Student: What is the starting design, and how does it sit?

Tutor: It is an antibody Fv against an RxLR effector protein from Phytophthora megakarya.

Target: MIGKTNPVSDFSMITLGMMLKDVQFKQKMFKIWDKVPLPEIMHKLGASNLKDKKVAEMVTEYVQRLNRQTP

Starting Fv: VH: EVQLVESGAEVKKPGASVKVSCKASGYNFTRSLIHWVRQAPGQRLEWMGWIDPKTGYPKYSQKFQDRVTITRDTSASTAYMELSSLRSEDTAIYYCARGKWVKINTDTGFLYYGLDYWGQGTLVTVSS VL: QSALTQPASVSGSPGQSITISCTGTSSDVGEGNSMSWFQQHPGKAPKLMLYDVSKRPSGVSSRFSGSKSGNTASLTISGLQAEDEADYYCSSTDMYATAVFGGGTKLTVL

In silico complex, binder last:
């Protein structure tokens, strides 16, 4: 289990790639993302990652998770 | 029903500080940003900053960063904005507003965002 | 902070359509920042009328529509009614959730 992560490594291309391939890892990373403001997550991902369709779909999934918990 | 209720009007002298509260109800307080926006008489709306109640982490506009502190108390579902070293030009109505997340635009990479619920406003008057 | 430019005032008669412009830079308007419009009646808090250029929150009349072309966002109010008389502000929100507001437009219904 990855029990300790560096905030820089939490948004790395390697980590994003693992999230795209492994649903359980993605859900664990979403819980880590819960500890970071969404605007900061967007900043750390950067515009180039957010333009990748698979990454954008994954971040949209995360946002929808937040919206289901907020009216 | 989502509501944001702000504390009452304040009268202050130059050099003092003011702390305005914004109590949220009708939704999960920790899942949305709370913004602070002010409006001096006859002037435009002016963004001051936000707080993420989930983390307690604030972001400030460059204009106010040296004098503003935004905090929250999750157990009270309340955000606070404190403005120090008050001047007469700080006379304004101070609003809190809830930020709404919508979706990511894959062409631009931006998350679309609205200020969908606002407090009633708190008049702060700074006079000598 | 950047300024978004709006006309100071606009007027129309009941039943007419009017358009309020909001012009900024490519980094404010043209590059896909989230554009919002707010209505403010005297003594009241602003109310969100449009977000993401053209989307209406629940409860906002379809008489309110929005568009963007180049560096200019536009709010159009069709079927103008007396209660539409208010101040209108555009806003640009970036990826850090920071906002810039226009100077406001006073709409008078004659």
């Amino acid at each position: 289990m990855i029990g300790k992560t560096n905030p820089v490594s939490d948004f790395s291309m390697i980590t994003l790639g693992m999230m795209l391939k492994d649903v359980q890892f993605k859900q664990k990373m979403f819980k880590i993302w819960d500890k970071v403001p969404l605007p900061e997550i967007m900043h750390k991902l950067g515009a180039s990652n957010l333009k990748d369709k698979k990454v954008a779909e994954m971040v949209t999934e995360y946002v929808q998770r937040l919206n289901r918990q907020t009216p | 029903e989502v509501q944001l209720v702000e504390s009452g009007a304040e009268v202050k002298k130059p050099g003092a500080s003011v702390k305005v509260s914004c109590k949220a109800s009708g939704y999960n307080f920790t899942r949305s940003l709370i913004h602070w926006v002010r409006q001096a008489p006859g002037q435009r709306l002016e963004w001051m900053g936000w707080i993420d109640p989930k983390t307690g982490y604030p972001k400030y506009s460059q204009k106010f960063q040296d004098r503003v502190t935004i905090t929250r108390d999750t157990s009270a579902s309340t955000a606070y904005m404190e403005l120090s070293s008050l001047r007469s030009e700080d006379t304004a109505i101070y609003y809190c507003a809830r930020g709404k997340w919508v979706k990511i635009n894959t062409d631009t990479g931006f998350l679309y965002y609205g200020l969908d619920y606002w407090g009633q406003g708190t008049l702060v008057t700074v006079s000598s | 902070q950047s300024a978004l430019t709006q006309p100071a005032s606009v007027s129309g008669s009941p039943g007419q359509s009017i358009t309020i412009s909001c012009t900024g830079t490519s980094s404010d308007v043209g590059e896909g920042n989230s554009m919002s419009w707010f209505q403010q009646h005297p003594g009241k808090a602003p109310k969100l009328m449009l977000y993401d250029v053209s989307k209406r929150p629940s409860g906002v009349s379809s008489r309110f529509s929005g568009s963007k072309s180049g560096n200019t966002a536009s709010l159009t109010i069709s079927g103008l009614q007396a209660e539409d008389e208010a101040d209108y502000y555009c806003s640009s929100t970036d990826m850090y959730a920071t906002a810039v507001f226009g100077g406001g437009t006073k709409l008078t219904v004659l």

Numbering runs sequentially along each chain. Every structure here is computed rather than measured, and any statement about binding rests on a prediction.

VH CDR-H2 covers the target's Asp34 to Pro39, a short loop and its flanking helical residues. CDR-H3 lies against target Leu38, Met42, Ala56 and Val59, CDR-H1 reaches Gln69, and VL CDR-L3 meets Pro39, Met42 and His43. Each trial modifies the best design so far, the template.

Student: What does the first trial, VL p.Tyr96Gly, do?

Tutor: Predicted affinity increases, and this becomes the template. In CDR-L3, Tyr96 packs against and hydrogen-bonds to target His43, whereas glycine only grazes Pro39. Losing those contacts doesn't explain the gain, though glycine may let the loop settle differently.

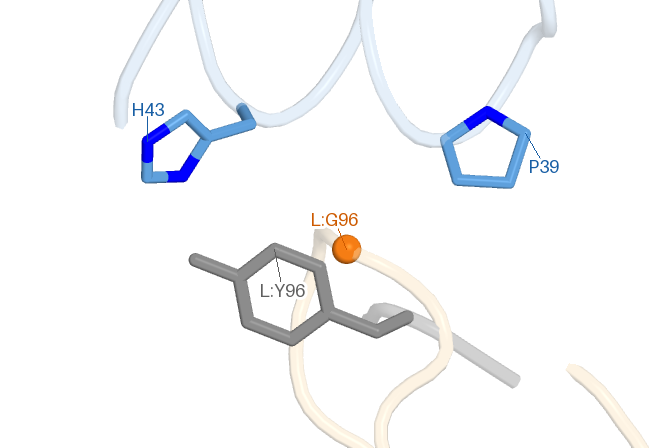
VL p.Tyr96Gly near target Pro39 and His43, with the old side chain gray, the new one orange and target residues blue. Each close-up shows one of several predicted models, with close polar atoms joined by dashes; a bond that most other predictions lack is treated as absent in the text.

Student: And VH p.Ser32Tyr, in CDR-H1?

Tutor: It brings a predicted gain and is kept. Neither residue touches the target steadily here. A salt bridge appears between VH Lys59 and target Glu40, so the effect may be indirect.

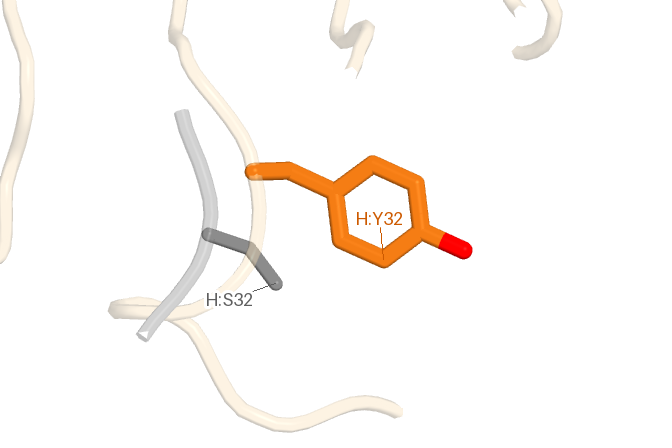
VH p.Ser32Tyr, with no target residue close enough to draw.

Student: What about VH p.Leu111Ala/VL p.Met35Ile?

Tutor: The pair is predicted to stabilize the complex, and both carry forward. Neither position, in CDR-H3 and CDR-L1 respectively, has steady target contact before or after, and VH Lys54 loses a hydrogen bond to the target's Asp34 backbone. The contacts explain no gain, and neither substitution can be credited alone.

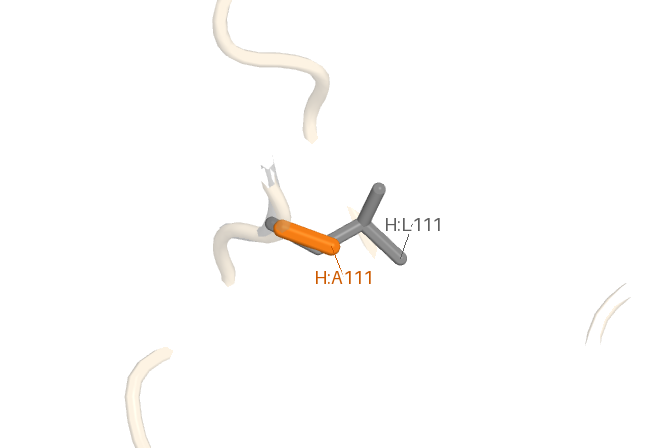
VH p.Leu111Ala, with no target residue near enough to show.

Student: How does VH p.Arg31Gly fare?

Tutor: Predicted affinity decreases sharply, so the template stands. This CDR-H1 arginine packs against target Asn67, which glycine hardly reaches. VH Phe110 picks up target Ala56, but in this pose that apparently fails to compensate.

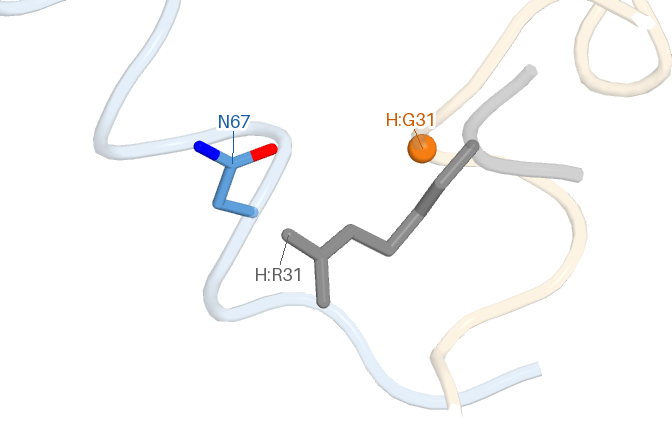
VH p.Arg31Gly beside target Asn67.

Student: And VL p.Met95Glu?

Tutor: That gives a large predicted loss and is dropped. Met95 in CDR-L3 rests on target Met42 and Gly46. A charge may be hard to accommodate there in this template, but the variant has no reliable pose to check.

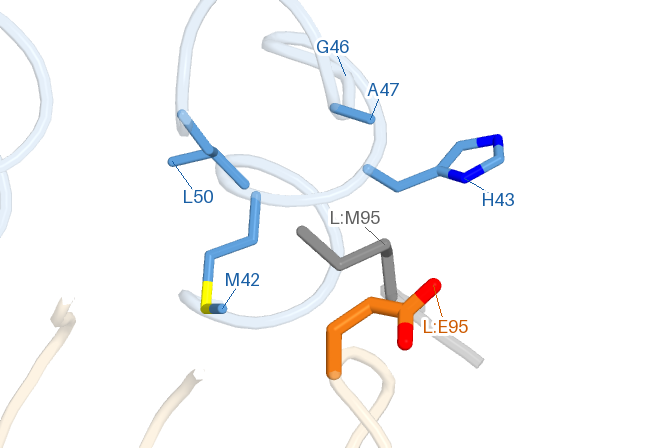
VL p.Met95Glu with target Met42, His43, Gly46, Ala47 and Leu50.

Student: What happens with VH p.Leu33His/p.Trp101Met?

Tutor: It is predicted to destabilize the complex greatly and is discarded. Leu33 in CDR-H1 covers target Pro39, and Trp101 in CDR-H3 covers Leu38 and Met42. The variant cannot be placed confidently. Histidine's polarity or the missing aromatic ring could each spoil that nonpolar packing.

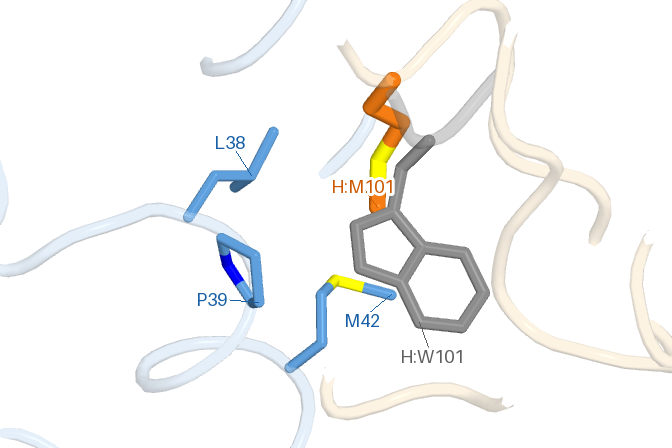
VH p.Trp101Met with target Leu38, Pro39 and Met42.

Student: What of VL p.Glu31Tyr, in CDR-L1?

Tutor: Predicted affinity decreases, so glutamate stays. It forms a salt bridge with target Lys51, while tyrosine packs against Ala47 and Lys51. Even with VL Met95 newly touching target Leu50, packing seems a poor exchange for the charge pair.

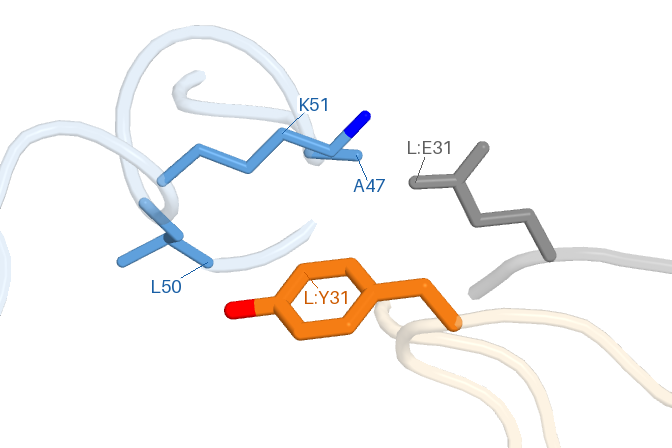
VL p.Glu31Tyr with target Ala47, Leu50 and Lys51.

Student: And VH p.Trp101Phe/p.Gly114Ala, both in CDR-H3?

Tutor: A predicted gain makes this the template. Phenylalanine keeps tryptophan's contacts with target Leu38 and Met42 and adds Val63, while position 114 has no steady contact either way. The pose shifts: VH Asn28 and Arg31 hydrogen-bond to the backbone of target Gln69 and Leu66 respectively, and VH Phe110 leaves Met42 and Leu50. The smaller ring may fit this hydrophobic patch better, but Ala114 could also contribute.

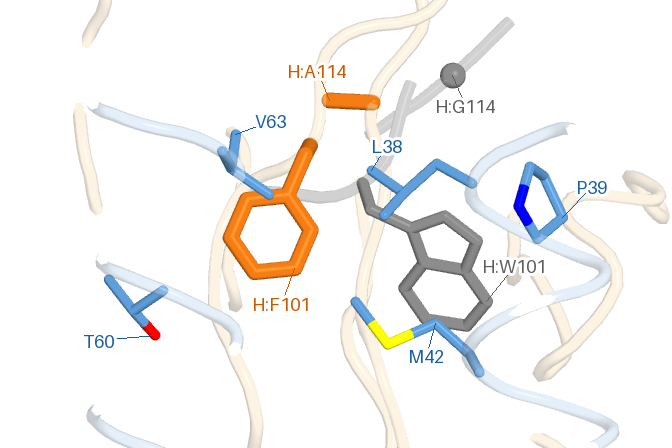
VH p.Trp101Phe/p.Gly114Ala with target Leu38, Pro39, Met42, Thr60 and Val63.

Student: What does VL p.Gly96Phe do?

Tutor: Predicted affinity is essentially unchanged, and glycine stays. Where glycine skims target Pro39, phenylalanine packs against His43, but VH Asn28 loses its bond to target Gln69. A ring is tolerated, so bulk alone probably doesn't explain the earlier tyrosine result.

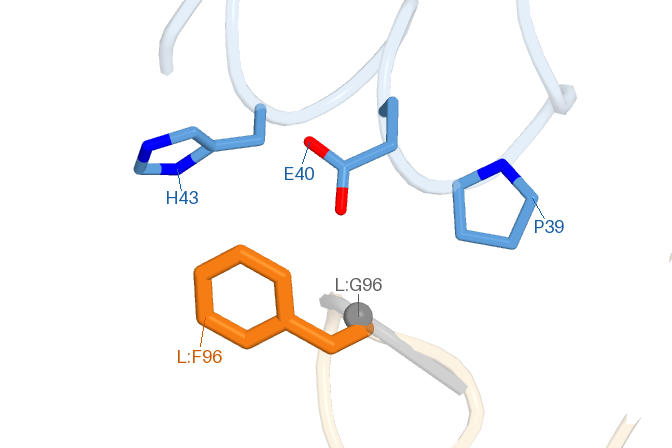
VL p.Gly96Phe with target Pro39, Glu40 and His43.

Student: How about VH p.Asp52Asn/p.Ala111Asp?

Tutor: Predicted affinity decreases steeply, and the pair is rejected. In the template, CDR-H2's Asp52 lies against target Pro37, and Ala111 now touches Met42. No dependable pose emerges. Removing the first charge or putting one beside methionine could be responsible.

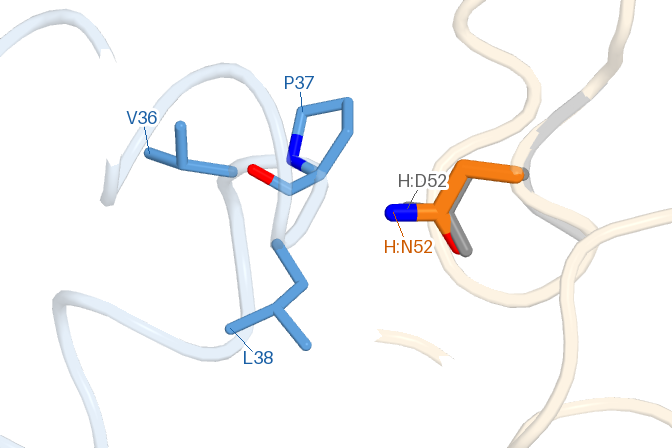
VH p.Asp52Asn, laid onto the earlier design's pose, with target Val36, Pro37 and Leu38.

Student: And VH p.Arg31Gly on the present template?

Tutor: This time predicted affinity increases, and it is kept. Arginine's packing on target Leu66 and Asn67 and its backbone hydrogen bond give way to faint contact. Meanwhile VH Asn28 packs against target Gln69, VH Lys54 against Leu66, and VH Asp52 bonds to the Leu38 backbone, though VH Lys54 loses Tyr62 and VH Tyr113 loses Pro39. Only p.Trp101Phe/p.Gly114Ala separates this template from the earlier one, so its shifted pose may let neighbours benefit from the vacated space.

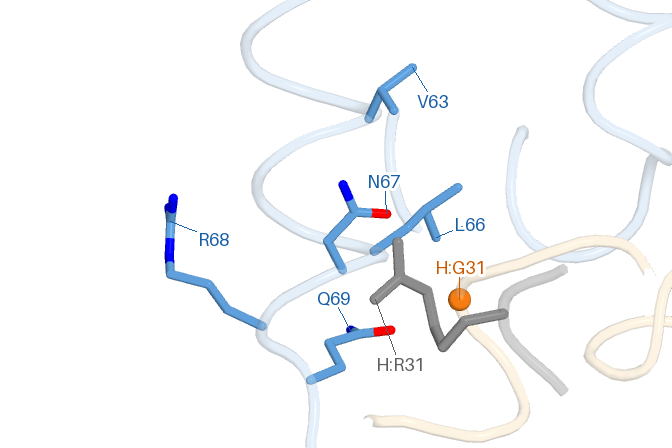
VH p.Arg31Gly with target Val63, Leu66, Asn67, Arg68 and Gln69.

Student: What about VH p.Leu33Arg/p.Lys54Asn?

Tutor: The predicted loss is large, and neither is kept. Leu33 covers target Pro39, while Lys54 in CDR-H2 hydrogen-bonds to the Asp34 and Val36 backbone and packs against Asp34 and Leu66. With no trustworthy pose, we can only infer that arginine suits the proline poorly, or that asparagine is too short for those bonds.

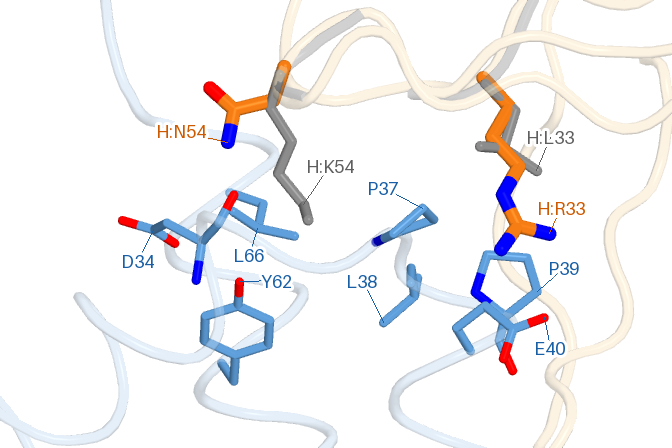
VH p.Leu33Arg/p.Lys54Asn, laid onto the earlier design's pose, with target Asp34, Pro37, Leu38, Pro39, Glu40, Tyr62 and Leu66.

Student: And VH p.Phe110Ser, in CDR-H3?

Tutor: Predicted affinity holds about level, and the template remains. Phenylalanine merely brushes target Ala47, and serine makes no steady contact, so the ring seems dispensable here. VH Asp52's bond to target Leu38 and VH Thr55's packing on Pro37 also disappear, with little net effect.

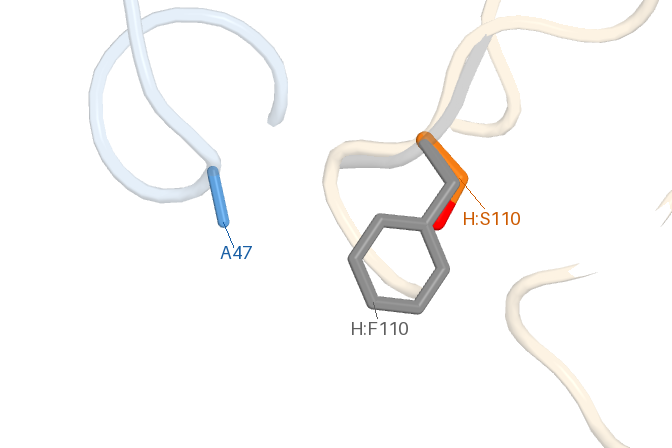
VH p.Phe110Ser near target Ala47.

Student: What does VH p.Asp52Glu/p.Ala111Asp give?

Tutor: It is predicted to destabilize the complex severely and is set aside. Glu52 still touches target Pro37 but loses the Leu38 backbone bond, and Asp111 leaves Met42. The pose shifts toward new contacts with target Glu40, while VH Asn28 loses Leu66 and Gln69. Both pairs containing Asp111 fare badly, which casts suspicion on it, but both also replace Asp52.

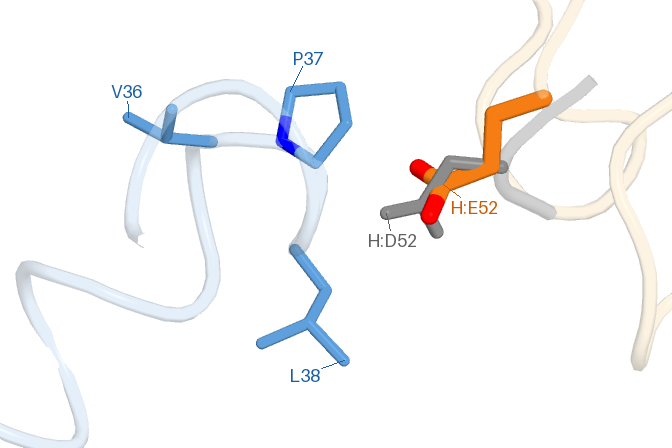
VH p.Asp52Glu with target Val36, Pro37 and Leu38.

Student: And VL p.Met95Glu on this template?

Tutor: The predicted effect is about neutral, so methionine stays. Packing on target Met42 is exchanged for a hydrogen bond to His43. That polar partner may compensate in this pose, so the earlier loss seems to depend on the template.

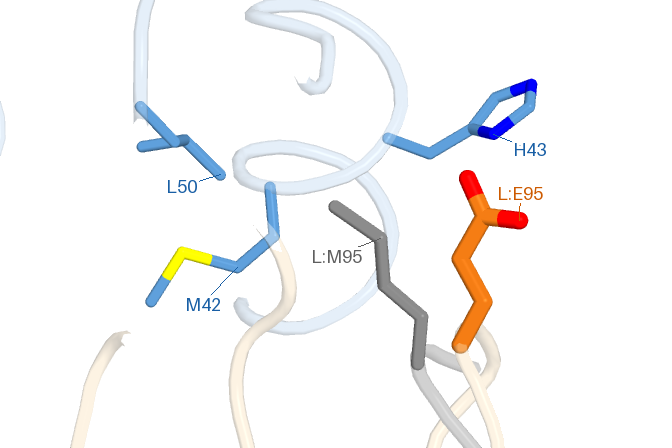
VL p.Met95Glu with target Met42, His43 and Leu50.

Student: Which design is best overall?

Tutor: The one carrying VH p.Arg31Gly/p.Ser32Tyr/p.Trp101Phe/p.Leu111Ala/p.Gly114Ala and VL p.Met35Ile/p.Tyr96Gly. Its predicted affinity is far above the start's, and its interface is modelled confidently, with VH Tyr32 now against target Asn67.

Final Fv: VH: EVQLVESGAEVKKPGASVKVSCKASGYNFTGYLIHWVRQAPGQRLEWMGWIDPKTGYPKYSQKFQDRVTITRDTSASTAYMELSSLRSEDTAIYYCARGKFVKINTDTGFAYYALDYWGQGTLVTVSS VL: QSALTQPASVSGSPGQSITISCTGTSSDVGEGNSISWFQQHPGKAPKLMLYDVSKRPSGVSSRFSGSKSGNTASLTISGLQAEDEADYYCSSTDMGATAVFGGGTKLTVL

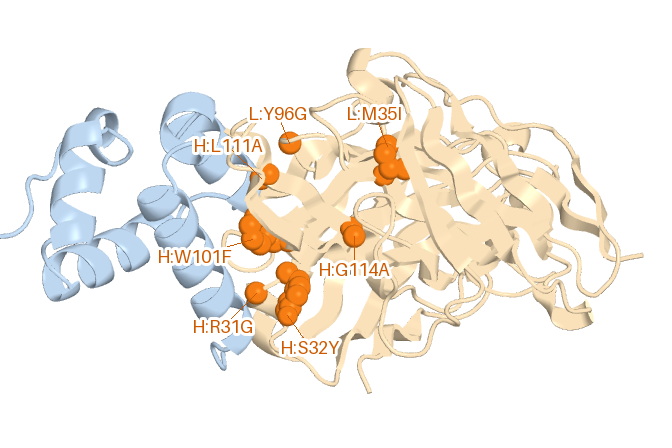
The final complex, target pale blue and binder pale orange, with side chains that differ from the start as orange spheres.

Student: What does this target want from a binder?

Tutor: The predictions favor nonpolar cover for its hydrophobic face: VH Leu33, Trp50 and Tyr57 over target Pro37 and Pro39, VH Phe101 and Ala111 at Met42, and VH Ile104 among Met42, Leu50, Ala56 and Val59. Around that, they favor hydrogen bonds to the target backbone from VH Asn28, Asp52 and Lys54, and an acidic VL Glu31, the partner for target Lys51.

They disfavor polar or charged replacements at VH 33 and 111 and changes to VH Asp52 or Lys54, although that evidence comes from paired substitutions. VL 96 and VH 110 appear to need no ring. Glycine at VH 31 is favored, and glutamate at VL 95 tolerated, only in templates carrying VH Phe101 and Ala114.